The site on the cell division protein DedD posed a problem of mixed chemistry. An antibody had to cover hydrophobic side chains on a helix and neighbouring strands while accommodating the polar and charged groups around them. The target sequence, from a candidate-phyla bacterium and possibly a single domain, was: MSTQEKWLNQGSIKDHGHLKPNEISQDQYFMDICRVVGEKGSCNRGRSGCVIVKEGQVIATGFVDAPAGSENCDMIGHQMRTIIKDTGEATQHCMRNCCAELNAIANASRQGVSLEGATLYTKMTPCYVRHCVHLIVSSGIKRVVCEKRFHDAELSEEIFQKAGVEISYLEEGIQEY

The starting antibody Fv was: VH: EVQLVQSGAEVKKPGESLKISCKGSGYNIRFFETHWVRQAPGQRLEWMGSILAVAGLLAYNQKFKDRFVFSLDTSVSTAYLQISSLKAEDTAVYYCARFALTEGYYWGQGTTVTVSS VL: DIQMTQSPSSVSASVGDRVTITCSASQGVTDQINWYQQKPGKAPKLLIYHASTLQSGVPSRFSGSGSGTDFTLTISSLQPEDFATYYCQYLSFSDTTFGGGTKLEIK

Structure prediction before any mutation:
Amino acid sequence: MSTQEKWLNQGSIKDHGHLKPNEISQDQYFMDICRVVGEKGSCNRGRSGCVIVKEGQVIATGFVDAPAGSENCDMIGHQMRTIIKDTGEATQHCMRNCCAELNAIANASRQGVSLEGATLYTKMTPCYVRHCVHLIVSSGIKRVVCEKRFHDAELSEEIFQKAGVEISYLEEGIQEY
Amino acid sequence: EVQLVQSGAEVKKPGESLKISCKGSGYNIRFFETHWVRQAPGQRLEWMGSILAVAGLLAYNQKFKDRFVFSLDTSVSTAYLQISSLKAEDTAVYYCARFALTEGYYWGQGTTVTVSS
Amino acid sequence: DIQMTQSPSSVSASVGDRVTITCSASQGVTDQINWYQQKPGKAPKLLIYHASTLQSGVPSRFSGSGSGTDFTLTISSLQPEDFATYYCQYLSFSDTTFGGGTKLEIK
């Protein structure tokens, strides 16, 4: 079984026999809120949201947007950069807007809300290149739930695994841009 | 203890406006969804919409997008439903409810609104 | 949009009877299905959440079951205080739908 196939089978919604029904329903509920939050995103390349939950309640949210005072992608377009990974592979990233995950963590910080032990919901595997994975780990988040696996997820998943952060995927398949 | 206390009954004429308050206690209203539900006399429960302050989200049932405005003031733990240009068919009991995923709705006592000439 | 079709719309039954009320979704839904009891002039009262979890303080004669599109509320032995209208609800933040209600009357 390939590494991608192994990860896609972890936390699959089709694997309901291994999860309590109310756990699947709770993750789907918060992912639905995550999708609605993502509609506020300011980048047509990928409108995404992030929802952070602790003890059954939403404690912070974020969506793709430029920092306060900066123009966003909807206003003036994308700022694309080529990032060369350690493997030599080239990838394309919009550098104008901040990721939903980073904005959610920053919003929690501004509100004085602790993320220790929390669950983070997001559209796809948190980005390795922009350090979303590293901030999630460092913030004390213990569980990440994604709608779909990002095609470039292996390094992020390795970091989560080493840190003891659970990651699971609600849908099969690979998230496209 | 979670409690939601709504403002008192209203008798109004068509064309007037009103604002129903819903004060929540025993929880932090910022972090919980507040939903509005109405029930016309002898009719089914009808979901009107919801608000989640921590996420900055409002959702309306399309039927209620025009004359119905939800708002929330976290500093006094109170949600509001404002209805403008009242019509006879707005006669109903209006409920607020706090939703928590593991507990469902905690309902307010309801606010009876009567619109008649 | 998801629609919840509740049946029957009314039922007459005797004390001690077993009563079953059904609620069908227009498409597959999660188990965010709640059941409420409402007596005249009162706010609804939560009985069952997450399709099958009994709310604290609710008598064990009430039970819920189902998945996918079909859900049921069962009262195993009807008591005089169970006269009410019962509603199912599919709940999400942005799109919540109540069933049409089932009025339970004593013979």
């Amino acid at each position: 079984m390939s590494t991608q196939e192994k990860w896609l089978n972890q936390g699959s919604i089709k694997d309901h026999g291994h999860l309590k029904p109310n756990e699947i329903s709770q993750d789907q509920y918060f992912m639905d809120i995550c999708r609605v939050v993502g509609e506020k995103g300011s980048c047509n390349r990928g409108r995404s949201g992030c929802v952070i939950v602790k003890e059954g309640q939403v404690i912070a949210t974020g969506f793709v947007d430029a920092p306060a005072g900066s123009e966003n992608c909807d206003m003036i377009g994308h700022q694309m950069r080529t990032i060369i990974k350690d493997t030599g592979e080239a990838t394309q990233h919009c550098m104008r807007n901040c990721c939903a995950e980073l904005n959610a963590i920053a919003n929690a910080s501004r509100q004085g809300v602790s993320l220790e032990g929390a669950t983070l919901y997001t559209k796809m595997t948190p980005c390795y290149v922009r350090h979303c994975v590293h901030l999630i780990v460092s913030s004390g988040i213990k569980r990440v739930v994604c709608e779909k696996r990002f095609h470039d997820a292996e390094l992020s998943e390795e970091i989560f695994q080493k840190a003891g952060v659970e990651i699971s995927y609600l849908e099969e398949g690979i998230q496209e841009y | 203890e979670v409690q939601l206390v709504q403002s008192g009954a209203e008798v109004k004429k068509p064309g007037e406006s009103l604002k129903i308050s819903c004060k929540g206690s025993g929880y932090n209203i910022r972090f919980f969804e507040t939903h509005w539900v109405r029930q016309a006399p002898g009719q089914r429960l009808e979901w009107m919409g919801s608000i989640l302050a921590v996420a900055g989200l409002l959702a309306y049932n399309q039927k209620f997008k025009d004359r119905f405005v939800f708002s929330l003031d976290t500093s006094v733990s109170t949600a509001y439903l404002q209805i403008s240009s009242l019509k006879a068919e707005d006669t109903a009991v209006y409920y607020c409810a706090r939703f928590a995923l593991t507990e469902g709705y905690y309902w307010g006592q309801g606010t009876t609104v009567t619109v008649s000439s | 949009d998801i629609q919840m079709t509740q049946s029957p719309s009314s039922v007459s039954a005797s004390v001690g009877d077993r009563v079953t009320i059904t609620c069908s979704a227009s498409q597959g839904v999660t188990d965010q299905i709640n059941w409420y009891q409402q007596k005249p002039g009162k706010a609804p009262k939560l009985l069952i959440y997450h399709a099958s979890t009994l709310q604290s303080g609710v008598p064990s004669r009430f039970s819920g079951s189902g998945s996918g599109t079909d859900f049921t509320l069962t009262i195993s032995s009807l008591q005089p205080e169970d006269f009410a209208t019962y509603y199912c609800q599919y709940l999400s933040f942005s799109d919540t739908t109540f069933g049409g209600g089932t009025k339970l009357e004593i013979k």

Nothing was measured in the laboratory; every structure and every effect was computed. Numbering runs sequentially along each chain. Antibody residues carry the prefix VH or VL, and all others belong to DedD. Each candidate was compared with the reference, the best design up to that point.

The first candidate carried VL D31E, lengthening a CDR-L1 aspartate that lay against Ser25 and hydrogen-bonded to it. Predicted binding was essentially unchanged. The glutamate bonded to Ser25 through its own backbone, which suggested that the longer side chain had little to add.

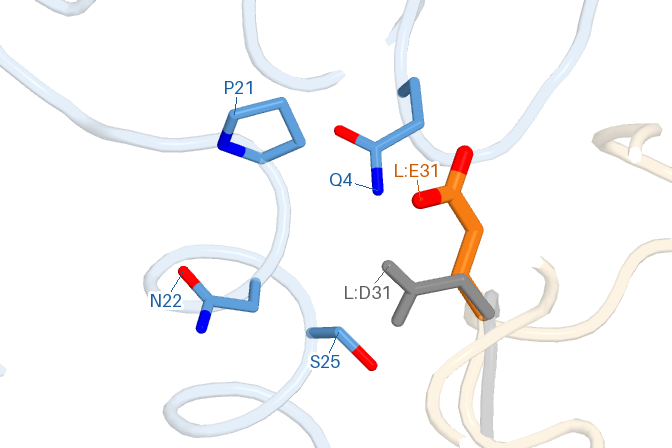
VL D31E beside Pro21, Asn22 and Ser25, with the old side chain gray, the new one orange and target residues blue. Throughout, dashed lines are the polar contacts of just the one model drawn; the description keeps to bonds found in a majority of the models.

The next combined VH F99L with VL Q32A. The phenylalanine had rested on Tyr29, and the glutamine had hydrogen-bonded to Ser25. Predicted binding became far weaker, and no reliable pose emerged. Losing an aromatic contact and a polar anchor together may have been too much, though their effects could not be separated.

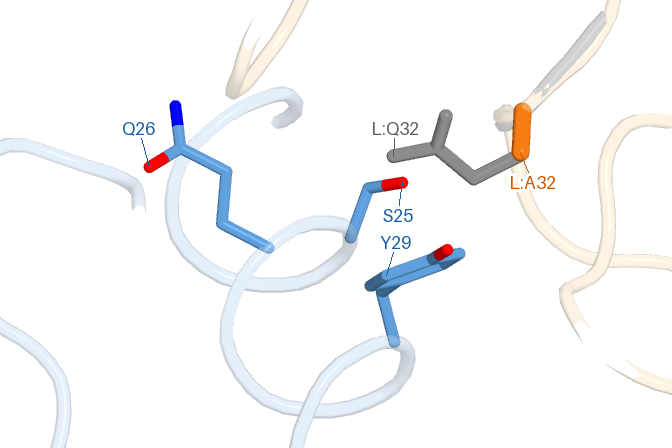
VL Q32A overlaid on the reference pose, near Ser25, Gln26 and Tyr29.

VL L91Y replaced a CDR-L3 leucine that touched Tyr29. This made no appreciable difference to predicted binding. The new ring also met Tyr29, while VL Gln32 lost its bond to Ser25. Either kind of side chain apparently served here.

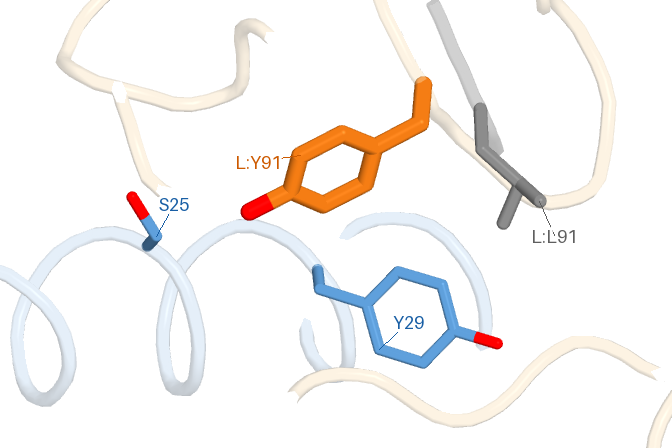
VL L91Y with Ser25 and Tyr29.

VL D31N and Q32N altered two neighbours that both hydrogen-bonded to Ser25. Predicted binding was stronger, and this candidate became the reference. VL Asn31 bonded to the serine through its own backbone, while VL Asn32 lay against it and bonded to the target's backbone; VL Leu91 lost contact with Tyr29. Short, neutral amides seemed to suit a close approach to the helix, but neither mutation was tested alone.

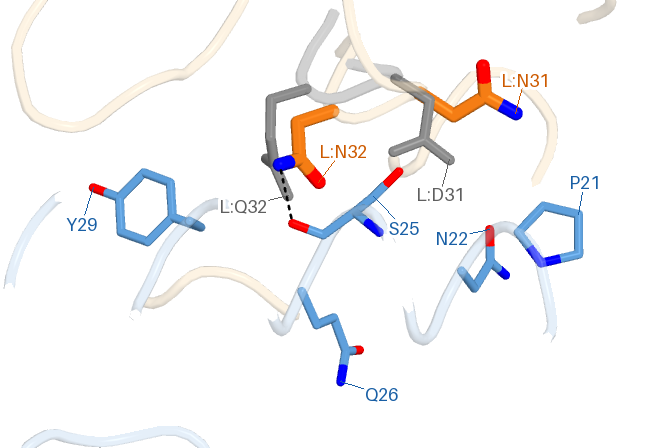
VL D31N and Q32N among Pro21, Asn22, Ser25, Gln26 and Tyr29.

VH A55L enlarged a CDR-H2 alanine whose backbone bonded to Lys40, and VL N32Q lengthened the asparagine against Ser25. The pair gave much weaker predicted binding and no dependable pose. Since glutamine had been accommodated in the starting design, crowding by the leucine was the likelier cause, although unproven.

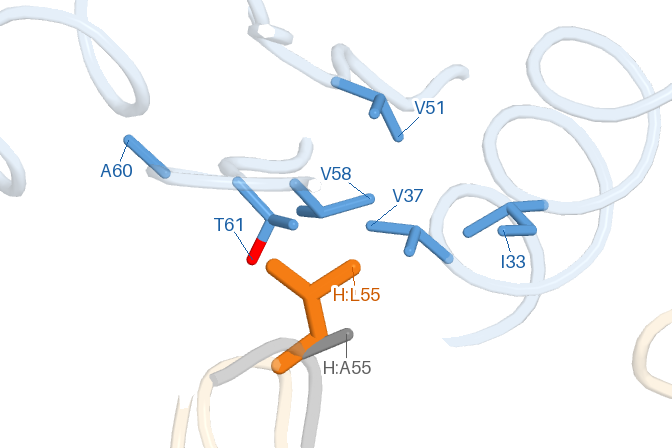
VH A55L superimposed on the reference pose, near Val37, Val58, Ala60 and Thr61.

VH G56D and L57I changed a glycine whose backbone bonded to Lys40 and a leucine that covered Val36 and Val37. Predicted binding strengthened, and both were carried forward. The aspartate retained the backbone bond and added a salt bridge to Lys40, while the isoleucine still covered both valines. VH Ala55 now touched Thr61, and the backbones of VL Phe93 and VL Ser94 bonded to Asp32, though VL His50 left Gln26. Charge pairing was a plausible explanation, but the gain belonged to the two mutations jointly.

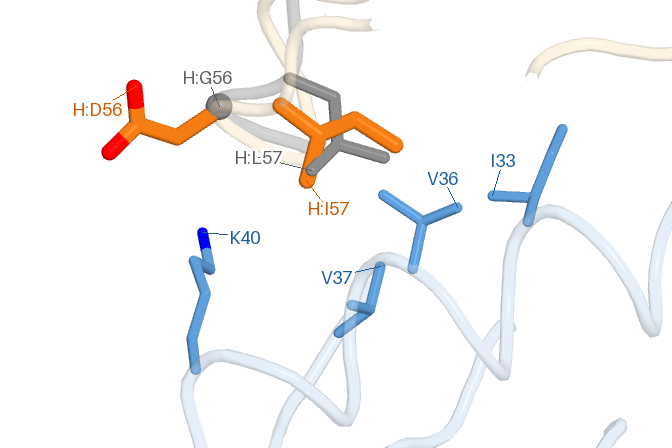
VH G56D and L57I facing Ile33, Val36, Val37 and Lys40.

VL F93Y added a hydroxyl to a ring that lay on Ile33 and Val36, in a residue whose backbone bonded to Asp32. Predicted binding held level. The tyrosine kept both hydrophobic contacts and reached Tyr29, and VL His50 regained Gln26, but the bonds from VL positions 93 and 94 to Asp32 disappeared. Gains and losses may have cancelled.

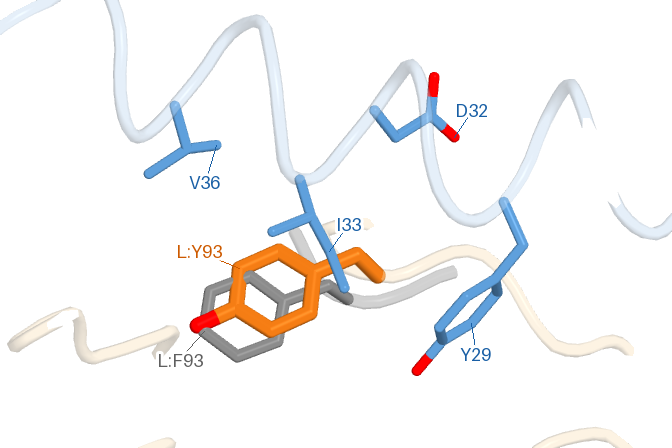
VL F93Y with Tyr29, Asp32, Ile33 and Val36.

VH E33V replaced a CDR-H1 glutamate that both pressed against Tyr29 and hydrogen-bonded to it. The result was stronger predicted binding and a new reference. The valine only grazed Tyr29 and Ile33, and VH Phe99 lost its contact with Tyr29. However, VH Phe31 gained a backbone-to-backbone bond with Val58, and VH Glu103 reached Gly56. Burying a carboxylate beside hydrophobic groups had probably cost more than its hydrogen bond repaid, and removing it may have let the loops settle against the strand.

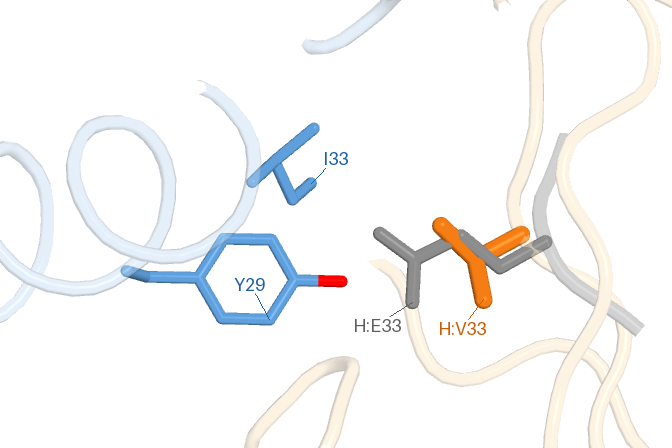
VH E33V beside Tyr29 and Ile33.

VL A51V enlarged a CDR-L2 residue with no persistent target contact. Predicted binding stayed where it was. The valine likewise found no steady partner, as suited a position outside the interface.

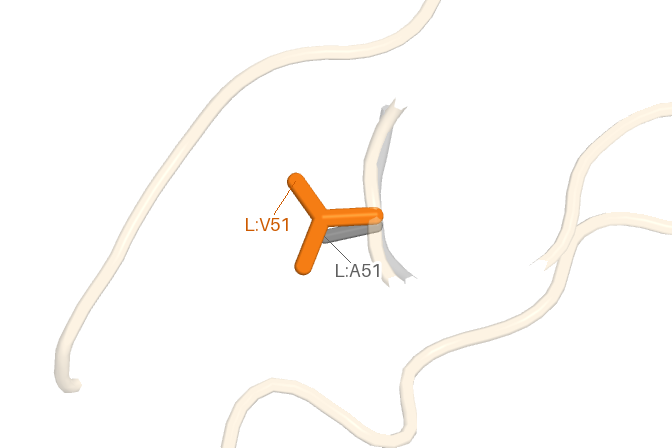
VL A51V, with no target residue near enough to be drawn.

VL T30S removed a methyl group from a threonine touching Ser25 and Gln28. Little changed in predicted binding. The serine retained only Gln28, implying that this contact with Ser25 contributed little.

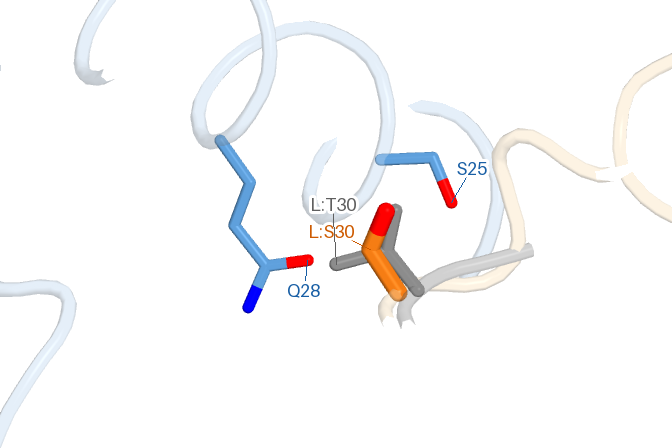
VL T30S with Ser25 and Gln28.

VH I57L restored leucine in place of the isoleucine on Val36 and Val37, while VL T53S trimmed a residue that brushed Asn22. Predicted binding was comparable to that of the reference. The serine still brushed Asn22, but the leucine touched only Val36. The salt bridge from VH Asp56 to Lys40 also vanished, as did the contact of VL Thr30 with Ser25. That result cautioned against treating the salt bridge as essential.

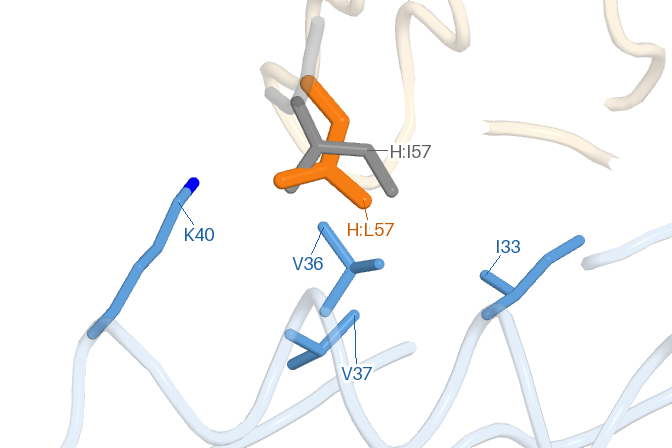
VH I57L near Ile33, Val36, Val37 and Lys40.

VH V54A and I57P changed the CDR-H2 residues resting on Val58 and on Val36 and Val37, respectively. Far weaker binding was predicted, without a trustworthy pose. Alanine offered less hydrophobic surface, and proline may have distorted the loop; either or both could have been responsible.

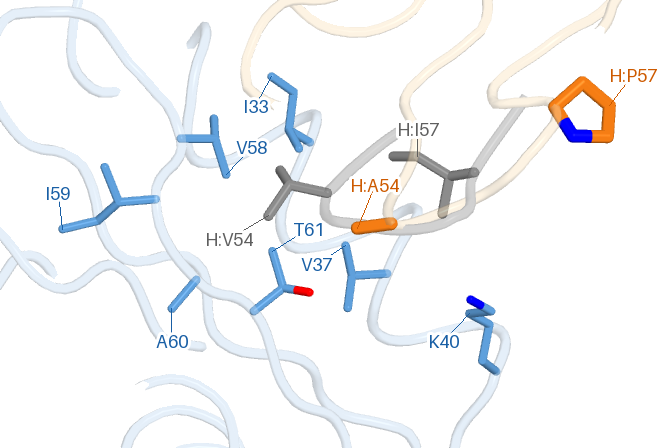
VH V54A and I57P placed on the reference pose, near Val37, Lys40, Val58 and Ile59.

VH L101I altered a CDR-H3 leucine lying on Gln26 and Tyr29, and VL Y90K replaced a tyrosine that scarcely reached Asp32. The effect on predicted binding was negligible. The isoleucine kept both contacts and added Phe30, whereas the lysine found no lasting partner. VH Phe31 lost its bond to Val58, VH Glu103 left Gly56, and VL His50 left Asn22. The contacts did not explain why these losses cost so little.

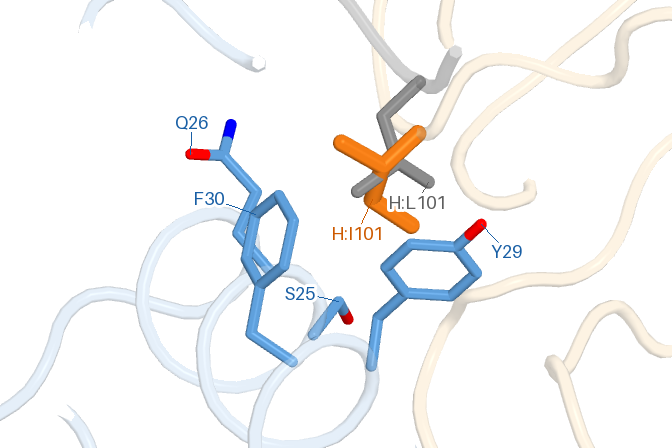
VH L101I among Ser25, Gln26, Tyr29 and Phe30.

VH A55S and I57Y changed the alanine that touched Thr61 and bonded through its backbone to Lys40, along with the isoleucine covering Val36 and Val37. Predicted binding was very much weaker, and the pose could not be established. A bulky ring may not have fitted over the valines, or a hydroxyl may have been unwelcome near Thr61.

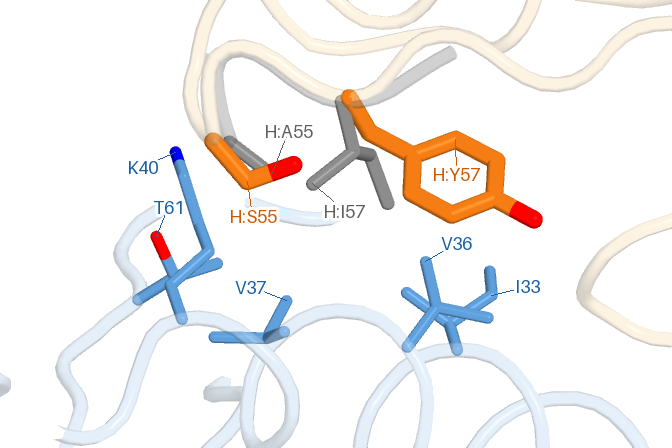
VH A55S and I57Y overlaid on the reference pose, near Val36, Val37, Lys40 and Thr61.

VH F31W enlarged a ring that spanned Gln57, Val58 and Ile59, in the residue whose backbone bonded to Val58. It came with VL H50Q, replacing a histidine against Asn22 and Gln26. Predicted binding was about the same. The tryptophan kept Gln57 and Ile59 but lost Val58, the glutamine only skimmed its two partners, and VH Glu103 left Gly56. The larger ring may have offset these losses.

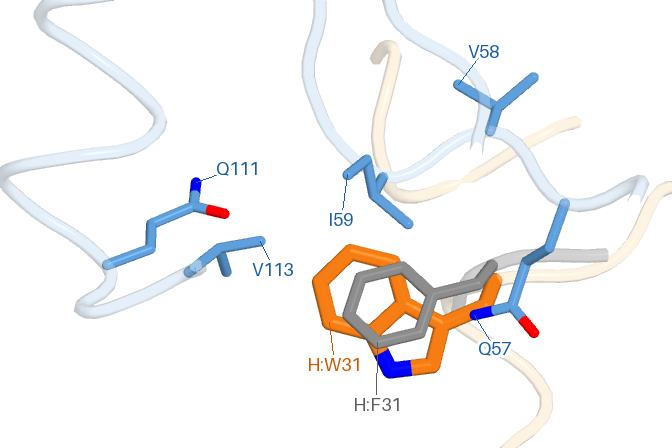
VH F31W with Gln57, Val58, Ile59, Gln111 and Val113.

The best design overall therefore carried VH E33V, G56D and L57I with VL D31N and Q32N. Its modelled interface was well defined, and its predicted binding was far stronger than at the start. Its sequence was: VH: EVQLVQSGAEVKKPGESLKISCKGSGYNIRFFVTHWVRQAPGQRLEWMGSILAVADILAYNQKFKDRFVFSLDTSVSTAYLQISSLKAEDTAVYYCARFALTEGYYWGQGTTVTVSS VL: DIQMTQSPSSVSASVGDRVTITCSASQGVTNNINWYQQKPGKAPKLLIYHASTLQSGVPSRFSGSGSGTDFTLTISSLQPEDFATYYCQYLSFSDTTFGGGTKLEIK

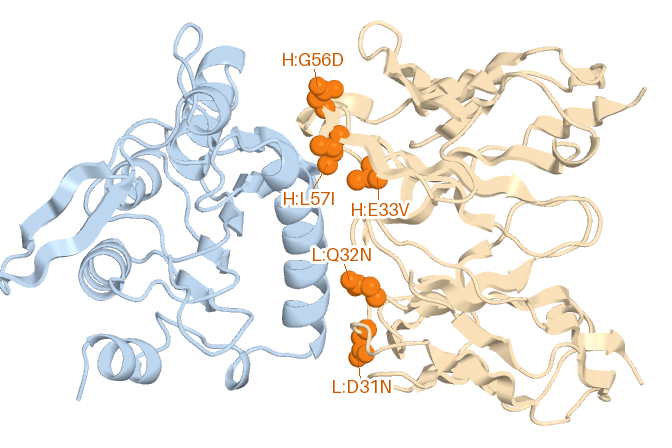
The final complex, with DedD pale blue, the antibody pale orange and side chains differing from the start as orange spheres.

The predictions favored hydrophobic coverage with polar partners at its edges. On the strand, this meant an aromatic residue at VH 31 along Gln57 to Ile59, supported by VH Phe32 on Gln57 and by VH Leu52 and VH Val54 on Val58. On the helix, it meant leucine or isoleucine at VH 57 near Val36 and at VH 101 against Gln26 and Tyr29, with VL Leu91 on Tyr29 and an aromatic ring at VL 93 over Ile33 and Val36. Ser25 was best served by the asparagine pair at VL 31 and 32, and Lys40 by the backbone of VH Ala55 and VH Asp56, with an optional salt bridge.

The clearest single preference was for valine over a charged glutamate at VH 33. The changes to avoid were all seen in pairs: leucine or serine at VH 55, proline or tyrosine at VH 57, alanine at VH 54, and trimming VH Phe99 together with VL Gln32. The predictions thus favored keeping CDR-H2 compact, with its aliphatic contacts intact, while leaving more freedom at the rim.